# Side-chain changes in a minibinder against a DUF4160 domain-containing protein

The target, a DUF4160 domain-containing protein from Bacteroidota: MNFGTKHIKIMIYAADHPPPHCHVIRKGVETRVVIPTLEILTGPKLTKEEEAMILEKIEDLCDAFDKFNPDQHIENE

The starting binder, 86 residues long: NKLKRLKRLIVKILLKFVKMKRRLRKIYGKKFGKILARLMLKFLKKVRKVKRKLAKGLSLKKAKKEVKKLAKEFEKEVKKEVKKMQ

Here is the predicted structure of the unmutated complex.
Amino acid sequence: MNFGTKHIKIMIYAADHPPPHCHVIRKGVETRVVIPTLEILTGPKLTKEEEAMILEKIEDLCDAFDKFNPDQHIENE
Amino acid sequence: NKLKRLKRLIVKILLKFVKMKRRLRKIYGKKFGKILARLMLKFLKKVRKVKRKLAKGLSLKKAKKEVKKLAKEFEKEVKKEVKKMQ
């Protein structure tokens, strides 16, 4: 499920690697972003627009990550 | 070592803010959720400065104290915004 727009996609994938993160995809360029801290794992820095979009959806992104990656529960640190 | 421990505190605080945002968005709507997202971004920008201070020699104890102070400021700003909605 895309939590972003058609132009700026924000994706959660199953069986993903730790730490908990989302994928921001714009024009074929991917940034892997730690949630909820917004640290960059790989790819270019986020724009201000992208950071705002992630934070607007942060509760849904965290819930989706926990659902699709049950072995890596965000609250289990 | 020190950075990892500070990040654990930051994650814990941010997850608290995520829960608060979920609750308050349900009460006050999508527009209020956007306000909270903006406040969370403001908090993150300030926390990044504390992480840089830790890297430059600030003690872990002082860094944690600064992060907790920033969290209290965030909570005060949220209460102020809630009053505007009432």

The site on the target combines a loop, P36 to E39, with a helical stretch from K48 to D63 and the nearby I74 and E75. It offers nonpolar side chains, such as P36, L38, L55 and I58, among many acidic ones. The binder has three helices and faces the site with the first two.

All structures and binding outcomes here are computed predictions, not measurements. Each design is made from the running best and compared with it, and changes are numbered on the binder.

## Design 1: K21->H and F32->M

Problem: What do K21->H in helix 1 and F32->M in helix 2 do to the starting binder?

Solution: Predicted affinity is lower. Binder K21 hydrogen-bonds to the backbone of target L55 and E56, lies against E56 and E59, and forms a salt bridge with E59. The pose shifts, and H21 touches target T37 instead. Position 32 has no stable contact either way, so losing the lysine is the likelier cause.

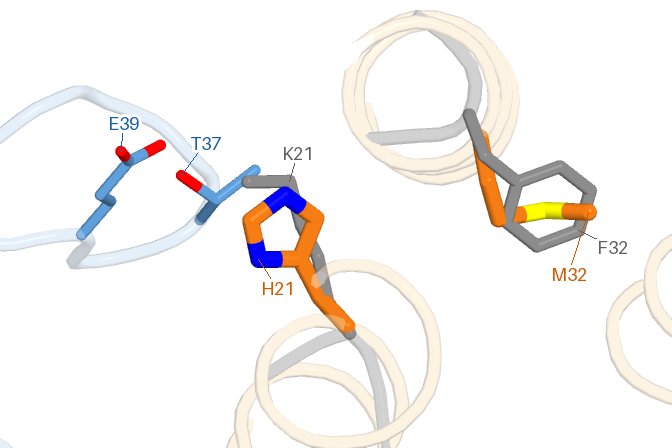
K21->H and F32->M near target T37 and E39, with the old binder laid onto the new pose, old side chains gray, new ones orange and target residues blue. Throughout, dashed lines are the polar contacts of just the one model drawn; only those that persist from model to model count as bonds in the text.

## Design 2: K21->M and E77->D

Problem: How does the binder fare with K21->M and, in helix 3, E77->D?

Solution: It underperforms by a wide margin in silico. Methionine is long and flexible like lysine, but has no charged amino group for the target's backbone or E59. Again the pose changes and residue 21 lands on target T37. Binder position 77 stays off the interface, which points to K21->M without isolating it.

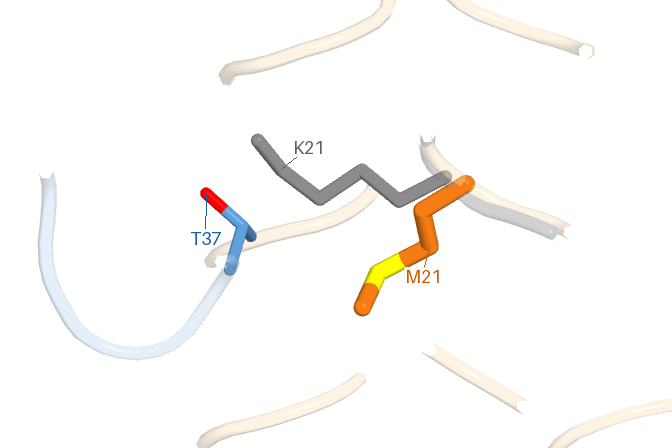
K21->M beside target T37, with the old binder laid onto the new pose.

## Design 3: R22->D and R48->D

Problem: What follows from reversing two charges, with R22->D in helix 1 and R48->D in helix 2?

Solution: Predicted affinity is far lower. Binder R22 rests on target E59 and pairs with D63, while binder R48 pairs with target E51. The variant has no reliable pose. Aspartates would face like charges at both places, a plausible penalty that cannot be divided between the changes.

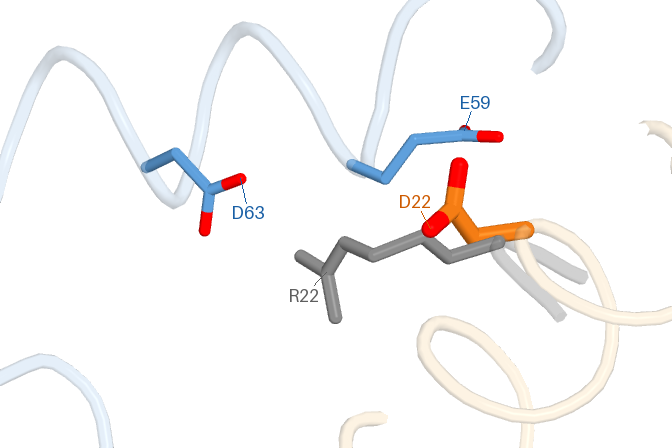
R22->D with target E59 and D63.

## Design 4: K21->R and R25->K

Problem: What happens when K21->R and R25->K exchange the basic residues at two positions in helix 1?

Solution: The design falls far below the running best in silico, and its placement is uncertain. Net charge is unchanged, so geometry probably matters. Arginine's broad tip may not fit where binder K21 meets the target backbone, and lysine may not span target E59 and D60 as R25 does. Either change could be responsible.

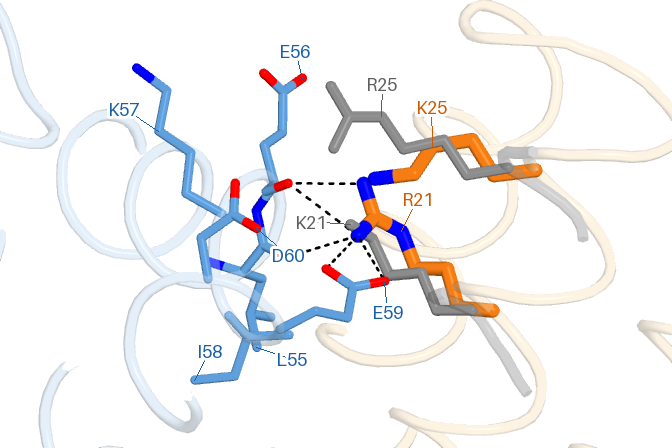
K21->R and R25->K with target L55 through D60.

## Design 5: R25->H

Problem: What does R25->H do on its own?

Solution: It gives a much lower predicted affinity. Binder R25 forms salt bridges with target E59 and D60, whereas the histidine variant cannot be placed with confidence. Histidine is shorter and mostly uncharged at neutral pH, so this position seems to need arginine's reach, charge or both.

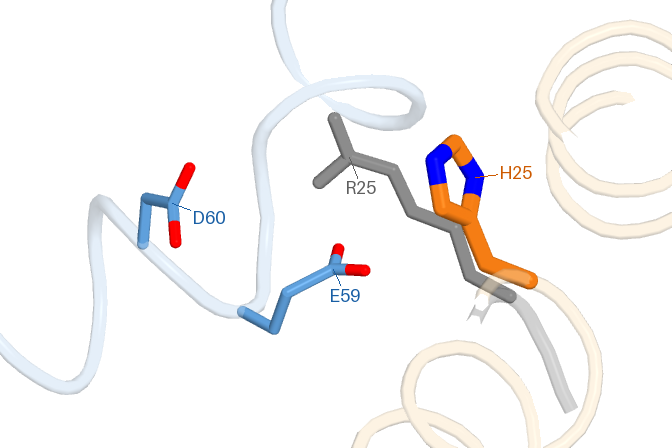
R25->H with target E59 and D60.

## Design 6: L14->R

Problem: How does L14->R in helix 1 compare with the running best?

Solution: It underperforms heavily in silico. Binder L14 sits against P36 and T37 in the target loop, and with arginine no dependable pose emerges. A long, charged side chain probably fits poorly in a spot suited to compact nonpolar packing, however acidic the wider site is.

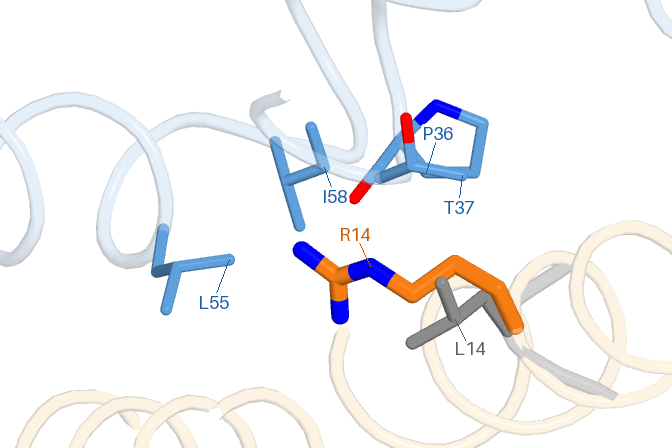
L14->R with target P36, T37, L55 and I58, the variant laid onto the earlier design's pose.

## Design 7: L14->Y and K51->H

Problem: What is the effect of L14->Y together with K51->H in helix 2?

Solution: Predicted affinity is again much lower, with no trustworthy pose. Tyrosine may be too bulky for leucine's place against target P36 and T37. Histidine is also a poor substitute in the salt bridge from binder K51 to target E39. The pair leaves open which matters more.

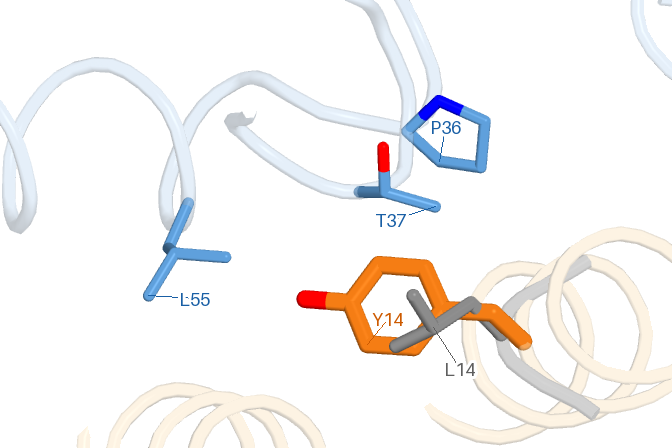
L14->Y with target P36, T37 and L55.

## Design 8: L36->F and V82->L

Problem: What comes of two larger nonpolar residues, L36->F in helix 2 and V82->L in helix 3?

Solution: The variant badly underperforms in silico and has no well-defined placement. Neither original residue touches the target consistently, so the contacts do not explain this. The added bulk might disturb packing between the binder's own helices.

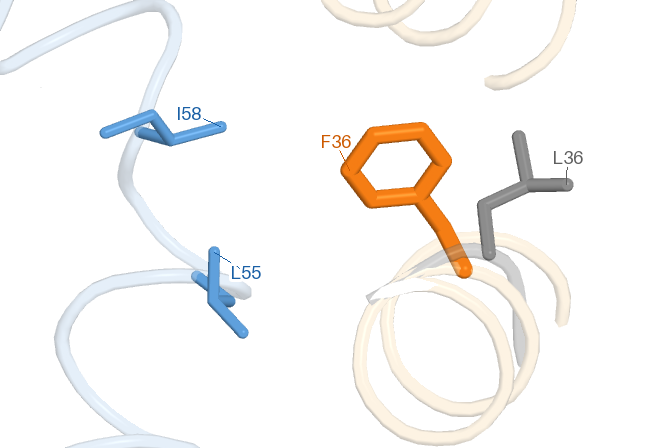
L36->F with target L55 and I58.

## Design 9: R22->K and K34->R

Problem: How do the charge-preserving changes R22->K in helix 1 and K34->R in helix 2 fare?

Solution: Predicted affinity ends up far lower, and the pose is unresolved. In the running best, binder R22 pairs with target D63 and binder K34 leans on target E56. Lysine's shorter reach could compromise the former, or arginine's bulk the latter.

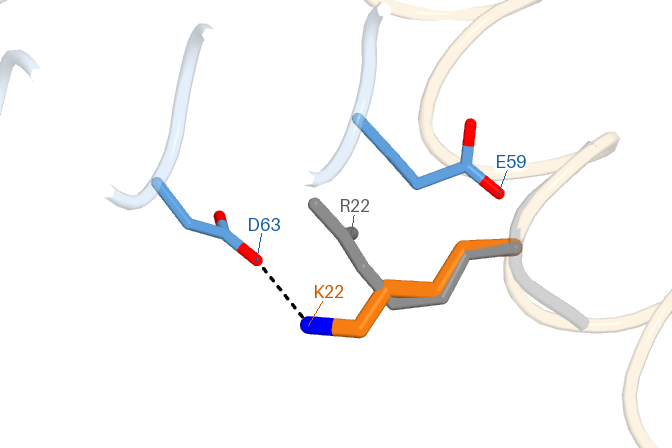
R22->K with target E59 and D63.

## Design 10: V18->Y

Problem: What does V18->Y in helix 1 do?

Solution: It makes predicted affinity much lower. Binder V18 contacts target I58 and E59. Y18 instead touches P36, L55 and I58 and hydrogen-bonds to the P36 backbone. Binder V11 also reaches target P36, and binder R22 gains a hydrogen bond to the E59 backbone and a salt bridge with D60.

However, binder K19 loses its salt bridge with target E75, K21 its packing on E56, and R25 its salt bridge with E59. The large ring seems to make its contacts at its neighbours' expense.

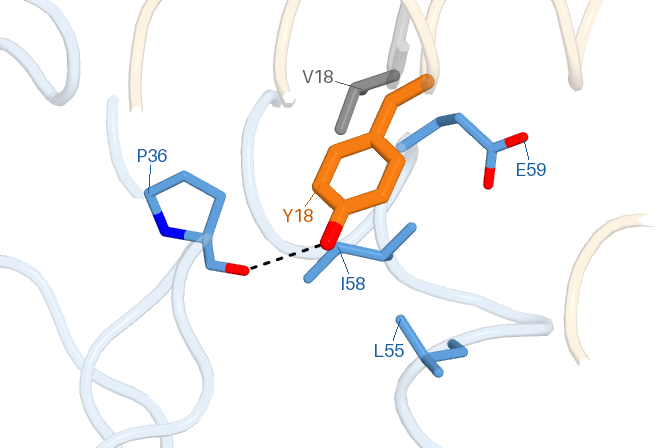
V18->Y with target P36, L55, I58 and E59.

## Design 11: L15->F

Problem: What is the result of L15->F in helix 1?

Solution: The design outperforms the running best in silico. Binder F15 touches the same target residues as leucine: P36, I74 and E75. With the partners unchanged, the likely explanation is that the flat ring covers this patch more fully, as aromatic rings often stack well on proline. F15 is carried forward.

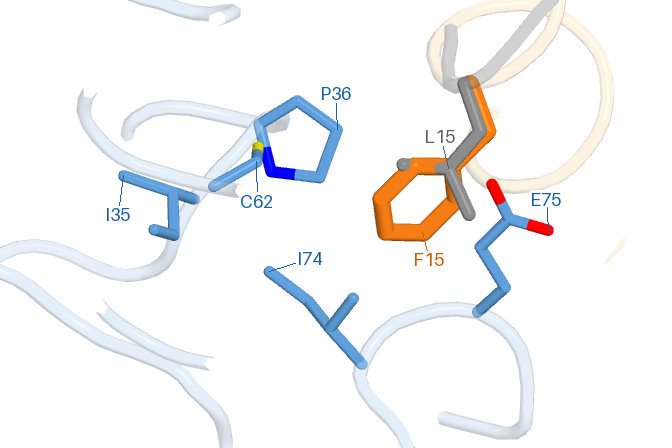
L15->F with target I35, P36, C62, I74 and E75.

## Design 12: V18->I and K45->I

Problem: With F15 in place, what do V18->I and, in helix 2, K45->I do?

Solution: Predicted affinity is higher. Binder I18 keeps valine's contacts with target I58 and E59 and extends to P36, with much less bulk than tyrosine. Binder K45 sits near the like charge of target K48, whereas I45 packs against that lysine. Binder M40 loses contact with target I58.

Fuller packing and relief of repulsion could both contribute, but neither change is tested alone. Both join the running best.

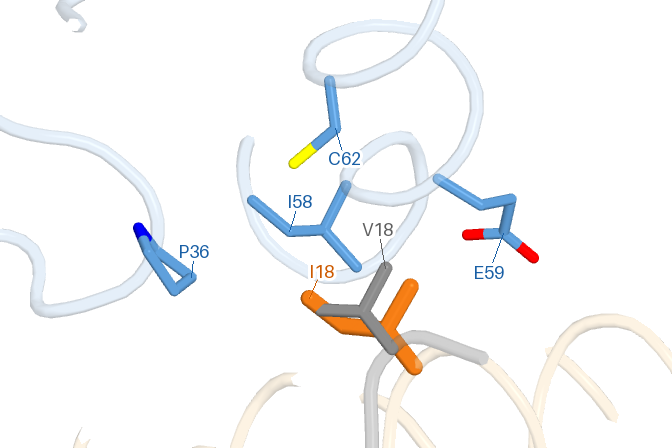
V18->I with target P36, I58, E59 and C62.

## Design 13: N1->S and V82->A

Problem: What happens with N1->S at the binder's N-terminus and V82->A in helix 3?

Solution: Predicted affinity is essentially unchanged. Neither position holds a contact with the target before or after, and the smaller side chains appear to be tolerated. The running best stays as it is.

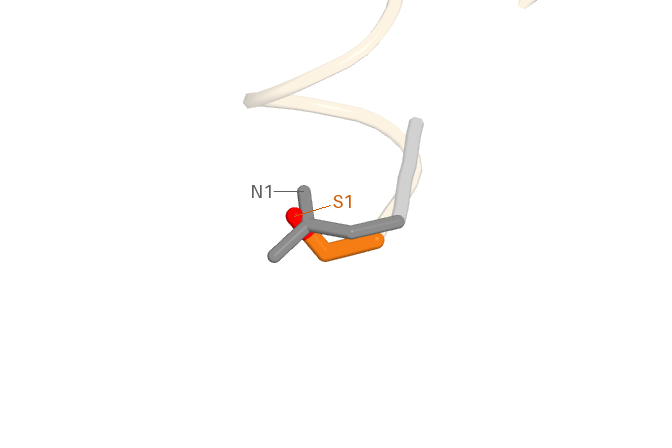
N1->S, with no target residue close enough to draw.

## Design 14: L3->A and I10->V

Problem: What is the effect of shortening two helix 1 side chains, with L3->A and I10->V?

Solution: The design roughly matches the running best in silico. Although this helix faces the site, these positions make no lasting contact with it, so trimming them presumably removes little that matters. The changes are not kept.

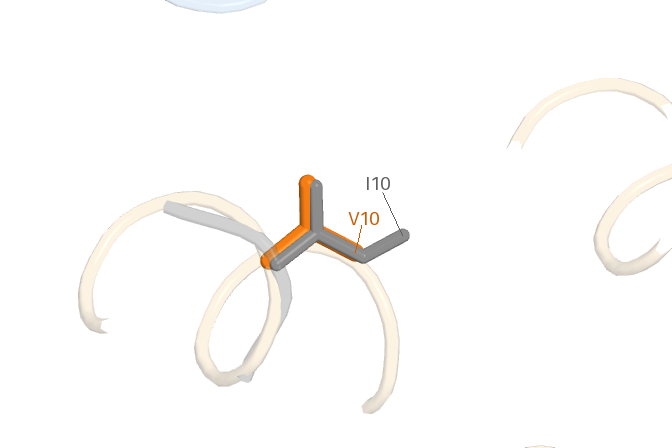
I10->V, with no target residue close enough to draw.

## Design 15: R22->Y and R25->N

Problem: How does the binder respond to the neutral replacements R22->Y and R25->N?

Solution: Its predicted affinity is far lower. Binder Y22 still lies against target E59, but the salt bridge with D63 is gone. N25 hydrogen-bonds to E59 in place of arginine's packing there and its salt bridges with E59 and D60. Neutral contacts apparently cannot replace these charge pairs, though each change's share is unknown.

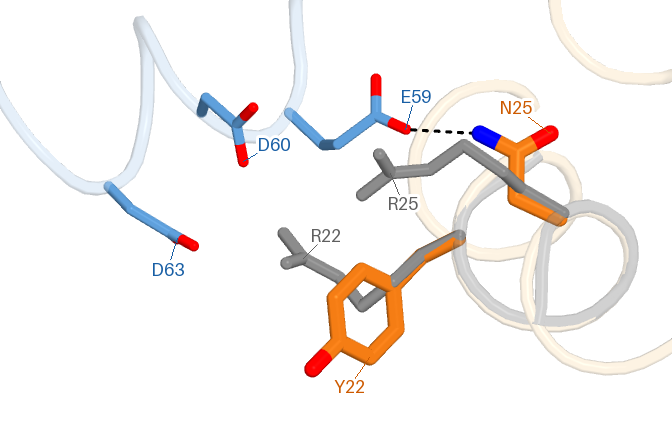
R22->Y and R25->N with target E59, D60 and D63.

## Design 16: K21->Q

Problem: What does K21->Q do on its own?

Solution: It underperforms sharply in silico and leaves the pose in doubt. Glutamine can donate hydrogen bonds but cannot form a salt bridge with target E59. Taken with the histidine, methionine and arginine variants, this suggests that binder position 21 needs both lysine's charge and its slender shape.

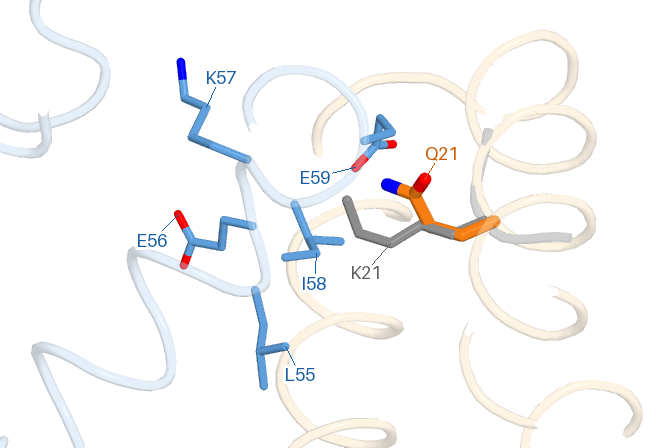
K21->Q with target L55 through E59, the variant laid onto the earlier design's pose.

## What this target wants from a binder

The overall best is design 12, carrying L15->F, V18->I and K45->I. Its predicted affinity is far higher than the starting binder's, and its interface is modelled with confidence.

Its sequence: NKLKRLKRLIVKILFKFIKMKRRLRKIYGKKFGKILARLMLKFLIKVRKVKRKLAKGLSLKKAKKEVKKLAKEFEKEVKKEVKKMQ

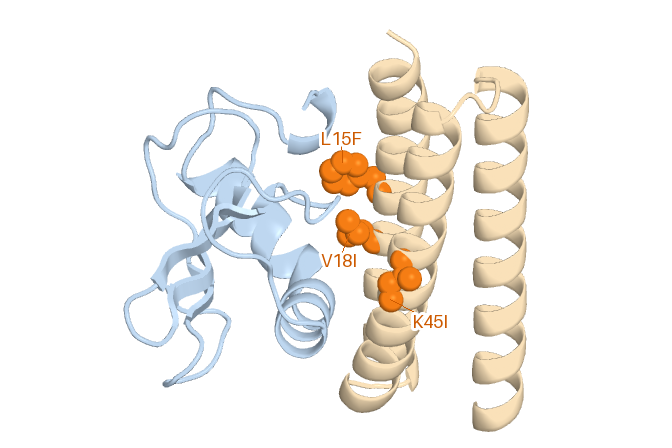
The whole final complex, with the target pale blue, the binder pale orange and side chains that differ from the start as orange spheres.

The predictions favor a nonpolar centre sized to each position: binder L14 on target P36 and T37, aromatic F15 on P36, I74 and E75, and I18 on P36, I58 and E59. In helix 2, A37, M40, L41 and L44 cover target L55, though none is varied here. Uncharged I45 beside target K48 is favored jointly with I18.

Around that centre, they favor basic residues matched to the target's acids. The clearest cases are binder K21, at target E59 and the backbone of L55 and E56, and binder R25, at E59 and D60. Evidence for binder R22 at target D63, R48 at E51 and K51 at E39 comes from paired changes only. Binder K7 also pairs with E39 but is untested.

The predictions disfavor neutralizing or reversing these charges, and even the lysine and arginine swaps tried. They also argue against arginine at binder position 14, tyrosine at 18 and possibly at 14, and enlarging positions 36 and 82 together. Trimming side chains away from the interface makes little predicted difference.